The target is an exonuclease domain-containing protein from Chryseobacterium.

Target sequence: MKTTDEILIVDLEATCWDNDRIPHGQKVDIIEIGICRLNIISRAISRKQSIYVIPERSEINRFCTNLTGITPQLIEEKGMYF

Starting binder sequence: SLEAAIEAALELLDNGEDLDTEPFDEEDVELSVEYGDAVIYFTKDGRVVYVTDKNGRVRQVFLAKN

The predicted pose of the binder on its target:
Amino acid sequence: MKTTDEILIVDLEATCWDNDRIPHGQKVDIIEIGICRLNIISRAISRKQSIYVIPERSEINRFCTNLTGITPQLIEEKGMYF
Amino acid sequence: SLEAAIEAALELLDNGEDLDTEPFDEEDVELSVEYGDAVIYFTKDGRVVYVTDKNGRVRQVFLAKN
């Protein structure tokens, strides 16, 4: 009775820069993990969740916020450390 | 965005394509998070992602490109 009818969809957002020009001393860091379930038969989507992550190796600049919708304030309020 | 990832997955299903991903070598994982009875493992830069159940068995995951 076990099936592969349900998969997880994962979408990651990370710190990013105009023209991919990473400032010296900074590295790409994940800042959001979006997750949900997809039933591939019924096409149902369920249990959507966003998990925010505090970047330790870079900062969220205005370009990144504009592209992702994620502000430094949102990360300060809801981000977790790993 | 998660919404774009959902649309991409549904489009692949409409085209009759598989959504499977292959397992990844656990040695490169830096971070993990829990999601229900699953654990999501990934690198800090988001290049590698895989998912297991609570017993450590790999589950199918569709990872959207950004």

All structures and binding effects described here come from computation, and none has been measured.

## Mutant 1

The starting binder is the first working design. Its strand residue V33 packs against target I33, I51 and F82. What does V33K do?

Prediction: The mutant binds more weakly. The lysine keeps target I51 and reaches M80 but loses I33 and F82, probably because a charge suits this hydrophobic patch poorly.

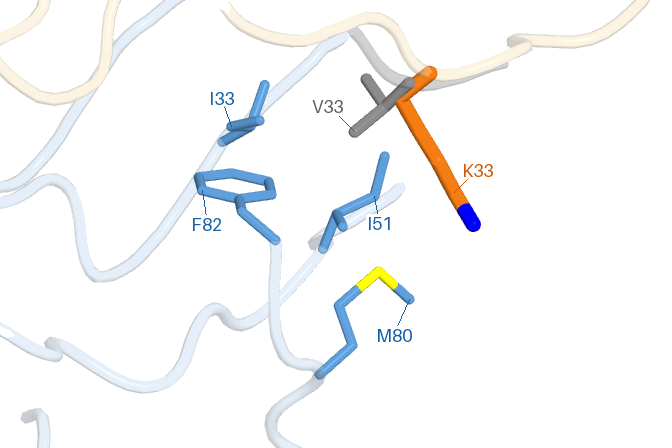
V33K near target I33, I51, M80 and F82, with the old side chain gray, the new one orange and target residues blue. The close-ups each come from a single predicted structure, whose polar contacts are dashed; the text goes by what most predictions agree on, which may be fewer bonds.

## Mutant 2

Binder I6 touches target I9, C36 and I45, while binder F42 touches target I30, I33 and F82. How does I6V+F42R fare?

Prediction: Binding is weaker. V6 loses target C36, and R42 trades I33 and F82 for a salt bridge with D29. Either loss of hydrophobic packing could be responsible.

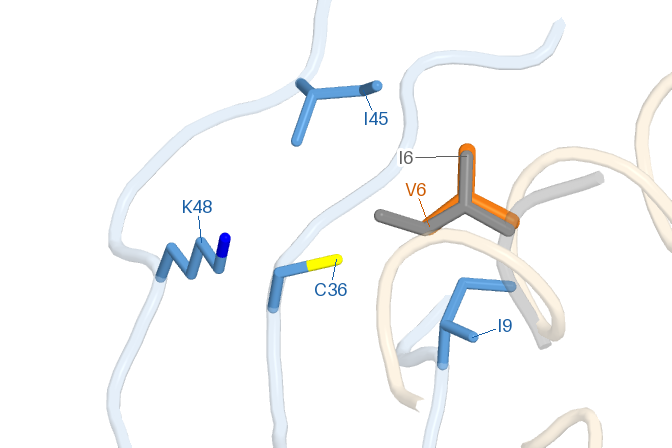
I6V with target I9, C36, I45 and K48.

## Mutant 3

Binder loop residue D37 only grazes target R37. What follows from D37E?

Prediction: Weaker binding. The longer acid finds no steady partner, and binder V33 loses target I33, though these changes offer no clear explanation.

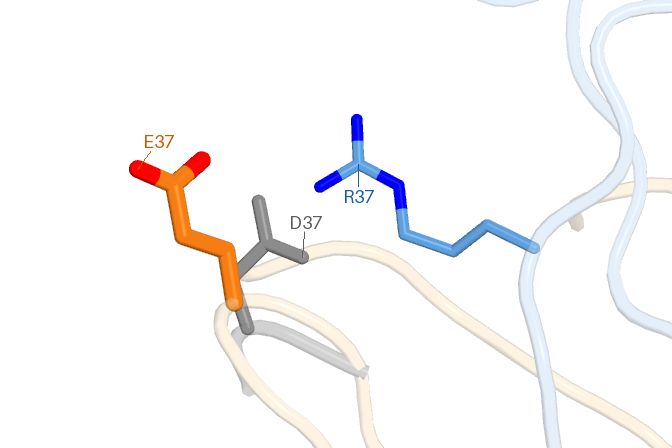
D37E beside target R37.

## Mutant 4

The backbone of binder S1 hydrogen-bonds to target D11 and E13. Does S1I matter?

Prediction: The mutant binds more weakly. The backbone bonds survive, so the contacts leave the decline unexplained.

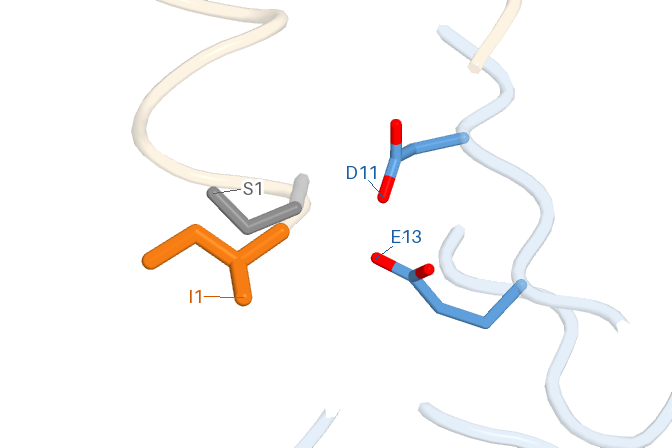
S1I with target D11 and E13.

## Mutant 5

Binder L2, in the helix, packs against target G34, I35, C36 and K48, and its backbone bonds to D11. What happens with L2R?

Prediction: Binding is much weaker, and the binder cannot be placed reliably on the target. A long, charged side chain probably cannot fit the leucine's site.

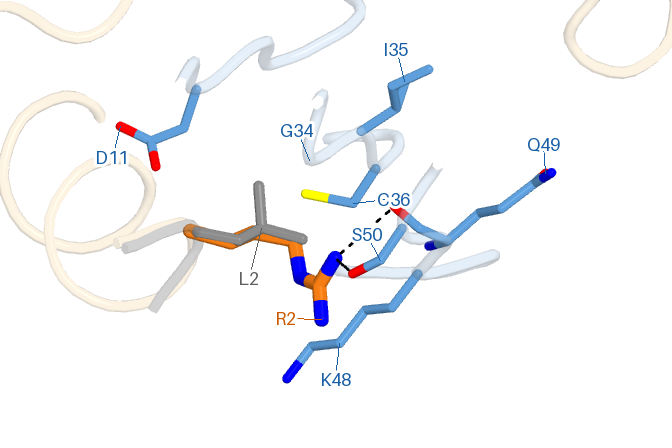
L2R with target D11, G34, I35, C36 and K48 through S50.

## Mutant 6

Binder L13 rests on target I40 and R43, and binder F42 on target I30, I33 and F82. What is the effect of L13Y+F42Q?

Prediction: The pair binds more weakly. Y13 exchanges target R43 for I41, and polar Q42 loses I33. This mutant alone cannot separate their effects.

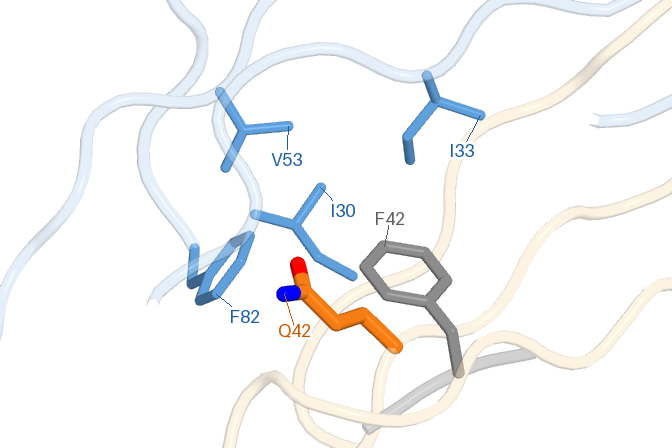
F42Q with target I30, I33, V53 and F82.

## Mutant 7

What does L13Y do alone, replacing the leucine against target I40 and R43?

Prediction: Binding is about the same, so L13 stays. The tyrosine retains target I40. This points to F42Q as the likely cost in mutant 6.

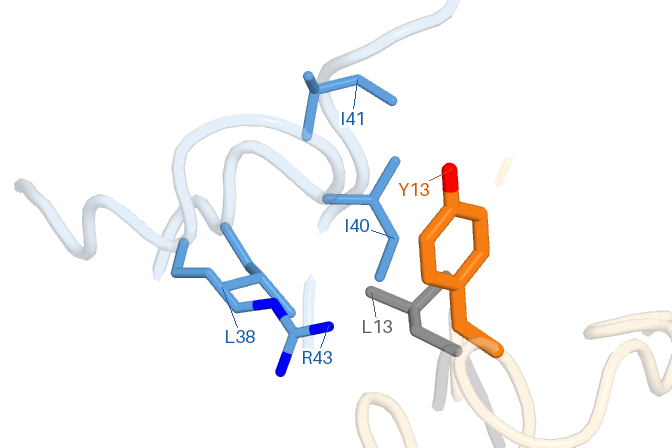
L13Y with target L38, I40, I41 and R43.

## Mutant 8

Binder S1 bonds to target D11 and E13. Binder Y35 packs against target L8, I35, C36, R37 and Q49 and hydrogen-bonds to the R47 backbone. How does S1T+Y35F compare?

Prediction: It binds more weakly. T1 keeps the backbone bonds, whereas F35, lacking the hydroxyl, touches only target I35. The lost packing may matter, but neither mutation is tested alone.

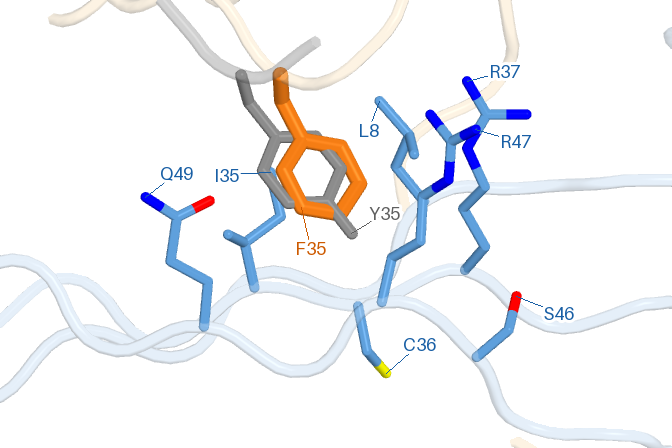
Y35F with target L8, I35, C36, R37, S46, R47 and Q49.

## Mutant 9

What about Y35M, which replaces that same tyrosine and its bond to target R47?

Prediction: The mutant binds more tightly and becomes the working design. Methionine lies against target I33, I35, Q49, S50 and I51, and binder D37 gains a salt bridge with target R47. A flexible chain seems to fit between these strands better than a ring, making the hydrogen bond dispensable.

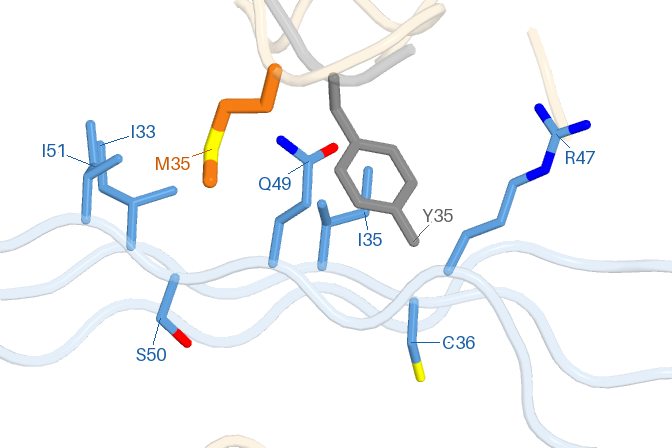
Y35M with target I33, I35, C36, R47, Q49, S50 and I51.

## Mutant 10

Binder loop residue G46 brushes target L12 and I30, and binder L63 packs against target V10. What does G46R+L63I do?

Prediction: Binding is tighter, and both mutations are carried forward. R46 packs against target D29, I30, R57 and F82 and forms salt bridges with D29 and E56, while I63 hardly reaches V10. Those acids plausibly outweigh repulsion from target R57, although the arginine's contribution is not isolated.

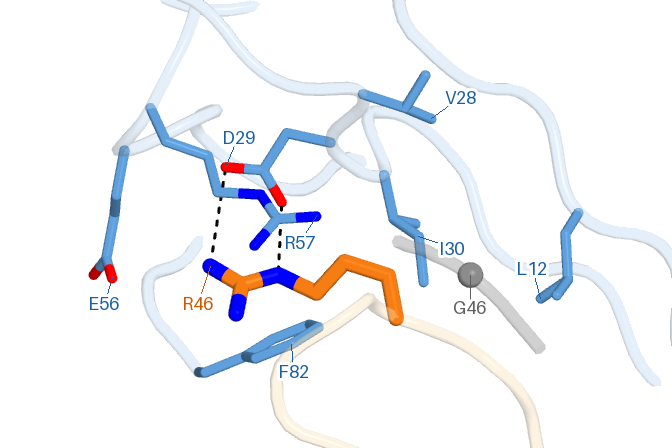
G46R with target L12, V28, D29, I30, E56, R57 and F82.

## Mutant 11

Binder Q60 touches target I7 and pairs with the backbone of target L8. What does Q60P change?

Prediction: Binding is essentially unchanged, and Q60 stays. Proline preserves both interactions, suggesting that the glutamine side chain is not essential.

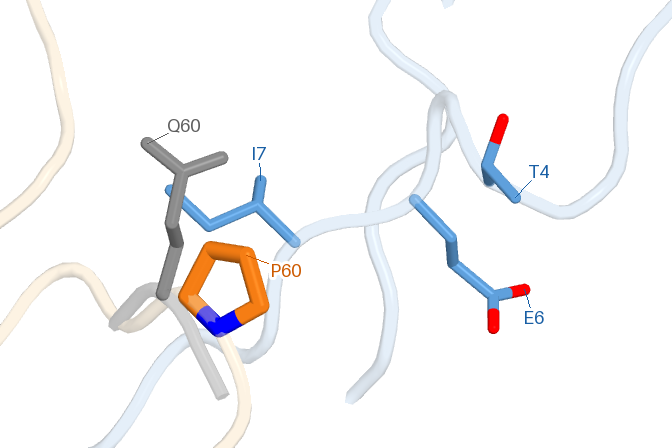
Q60P with target T4, E6 and I7.

## Mutant 12

Binder A8, in the helix, has no lasting contact with the target. What comes of A8L?

Prediction: The mutant binds more tightly and becomes the working design. The leucine also stays clear of the target, but binder A5 now touches target D11. Any benefit is presumably indirect, perhaps through the helix's position.

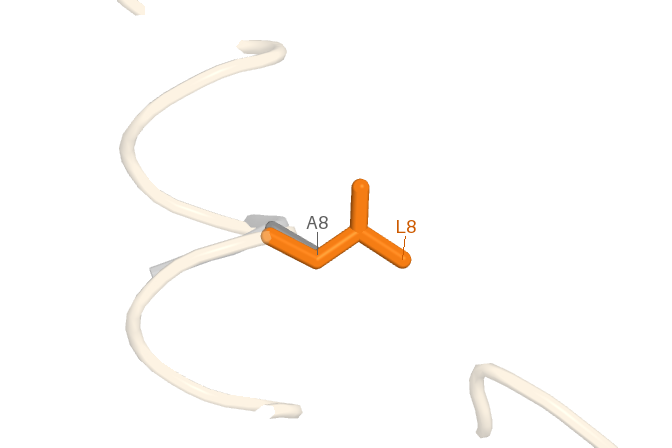
A8L, with no target residue near enough to draw.

## Mutant 13

Binder L2 now packs against target D11, G34, I35, C36 and K48. How does L2I fare?

Prediction: It binds about as tightly, so L2 remains. Isoleucine keeps those contacts and adds target I9, consistent with a site suited to aliphatic chains of this size.

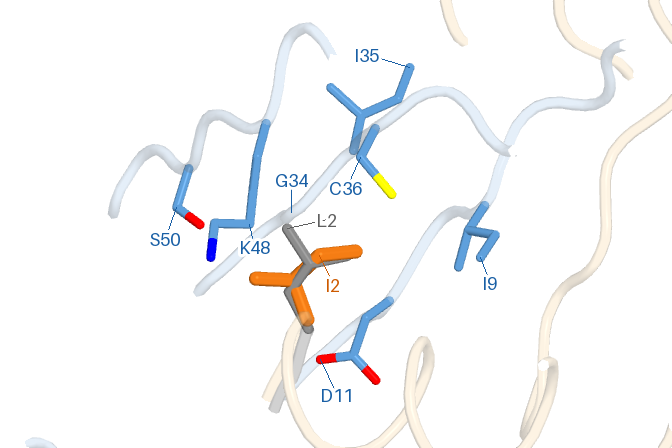
L2I with target I9, D11, G34, I35, C36, K48 and S50.

## Mutant 14

Binder strand residue V51 sits against target L8. What is the result of V51H?

Prediction: Much weaker binding. Histidine still touches target L8, but binder M35 loses target I33 and S50, and binder D37 loses its bridge to target R47. The larger, polar ring may disturb neighboring packing.

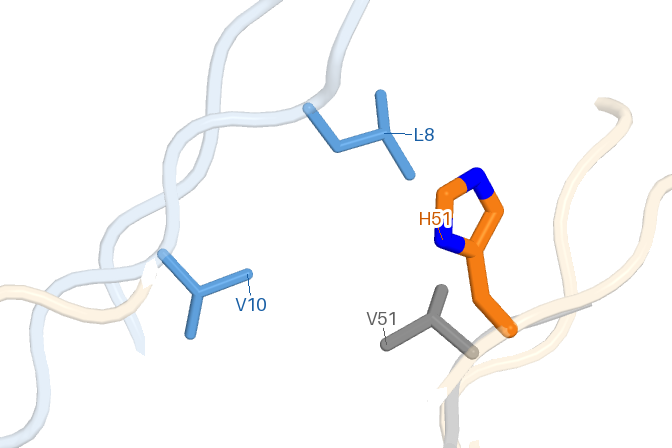
V51H with target L8 and V10.

## Mutant 15

Binder strand residue I40 now packs against target V10. What does I40V do?

Prediction: The mutant binds more weakly. Valine loses target V10 and only skims I35, so the missing carbon probably leaves a gap.

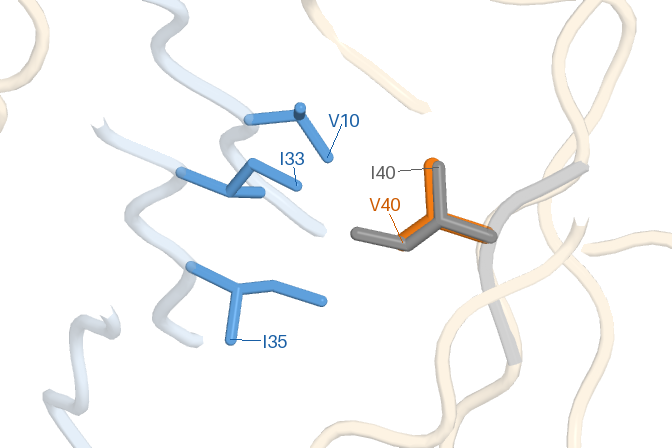
I40V with target V10, I33 and I35.

## Mutant 16

Binder L2 occupies its site by target G34 and C36. Binder R59 touches target L8 and, though near R37, forms a salt bridge and hydrogen bond with E6. How does L2F+R59T compare?

Prediction: Binding is much weaker. F2 keeps the leucine's contacts, while T59 retains only target L8. Crowding by the ring, loss of the E6 bonds, or both could be the cause.

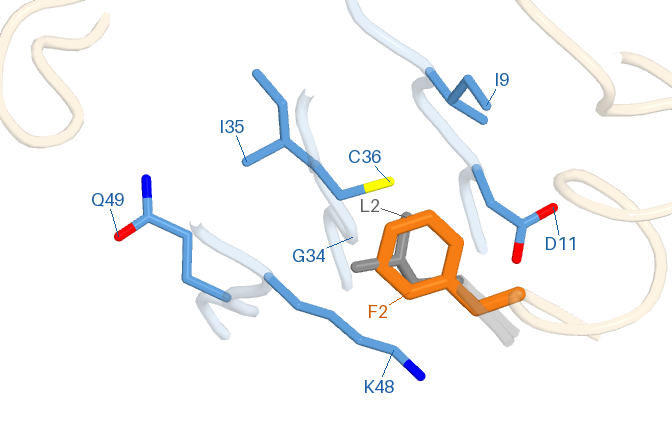
L2F with target I9, D11, G34, I35, C36, K48 and Q49.

## Mutant 17

What happens when L2H alone replaces the leucine against target D11, G34, I35, C36 and K48?

Prediction: It binds much more weakly. Histidine gains a hydrogen bond to the backbone of target I35 but loses K48. That bond apparently cannot make up for a polar ring in an aliphatic chain's place.

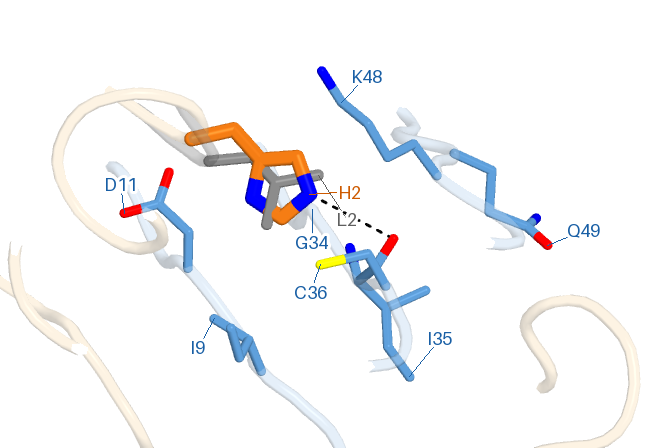
L2H with target I9, D11, G34, I35, C36, K48 and Q49.

## Mutant 18

Binder F42 contacts target L12, I30, I33 and F82, and binder I63 contacts target V10. What does F42V+I63Y do?

Prediction: The pair binds much more weakly. V42 keeps only target F82, and Y63 leaves V10 and just brushes L12. Both give up hydrophobic packing, so either may contribute.

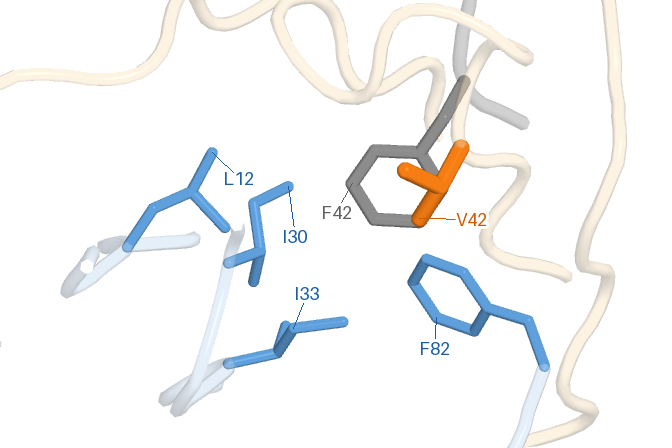
F42V with target L12, I30, I33 and F82.

## What the target wants

The best design carries A8L+Y35M+G46R+L63I and is predicted to bind much more tightly than the starting binder.

Final binder sequence: SLEAAIELALELLDNGEDLDTEPFDEEDVELSVEMGDAVIYFTKDRRVVYVTDKNGRVRQVFIAKN

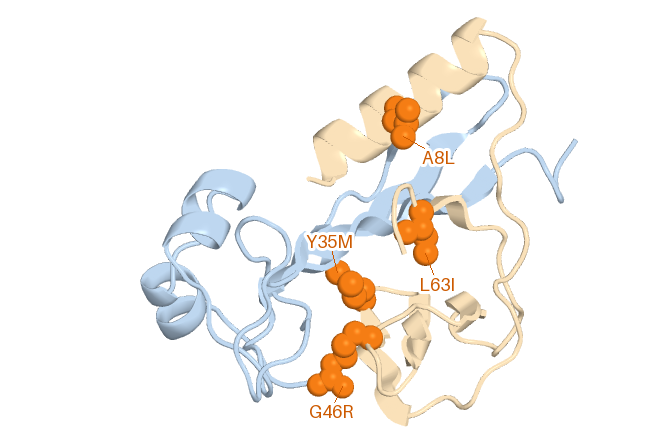
The final complex, with the target pale blue, the binder pale orange and the changed side chains as orange spheres.

The predictions favor well-fitted hydrophobic side chains against the target's strands: leucine or isoleucine at binder position 2, methionine at 35, isoleucine at 40, and valine at 33 and 51. Phenylalanine at 42 also looks preferable, though it is only replaced alongside other mutations. Leucine at binder position 8 is favored without touching the target.

Around this core, the modelled binder pairs its backbone at 60 and 62 with target L8 and V10. Its charges meet opposite ones: binder R46 with target D29 and E56, binder R59 with target E6, binder D14 with target R43, and binder D37 with target R37 and R47.

The predictions argue against charges at binder positions 2 and 33, histidine at 2 or 51, and a shorter chain at 40. They also disfavor S1I and D37E, for less evident reasons.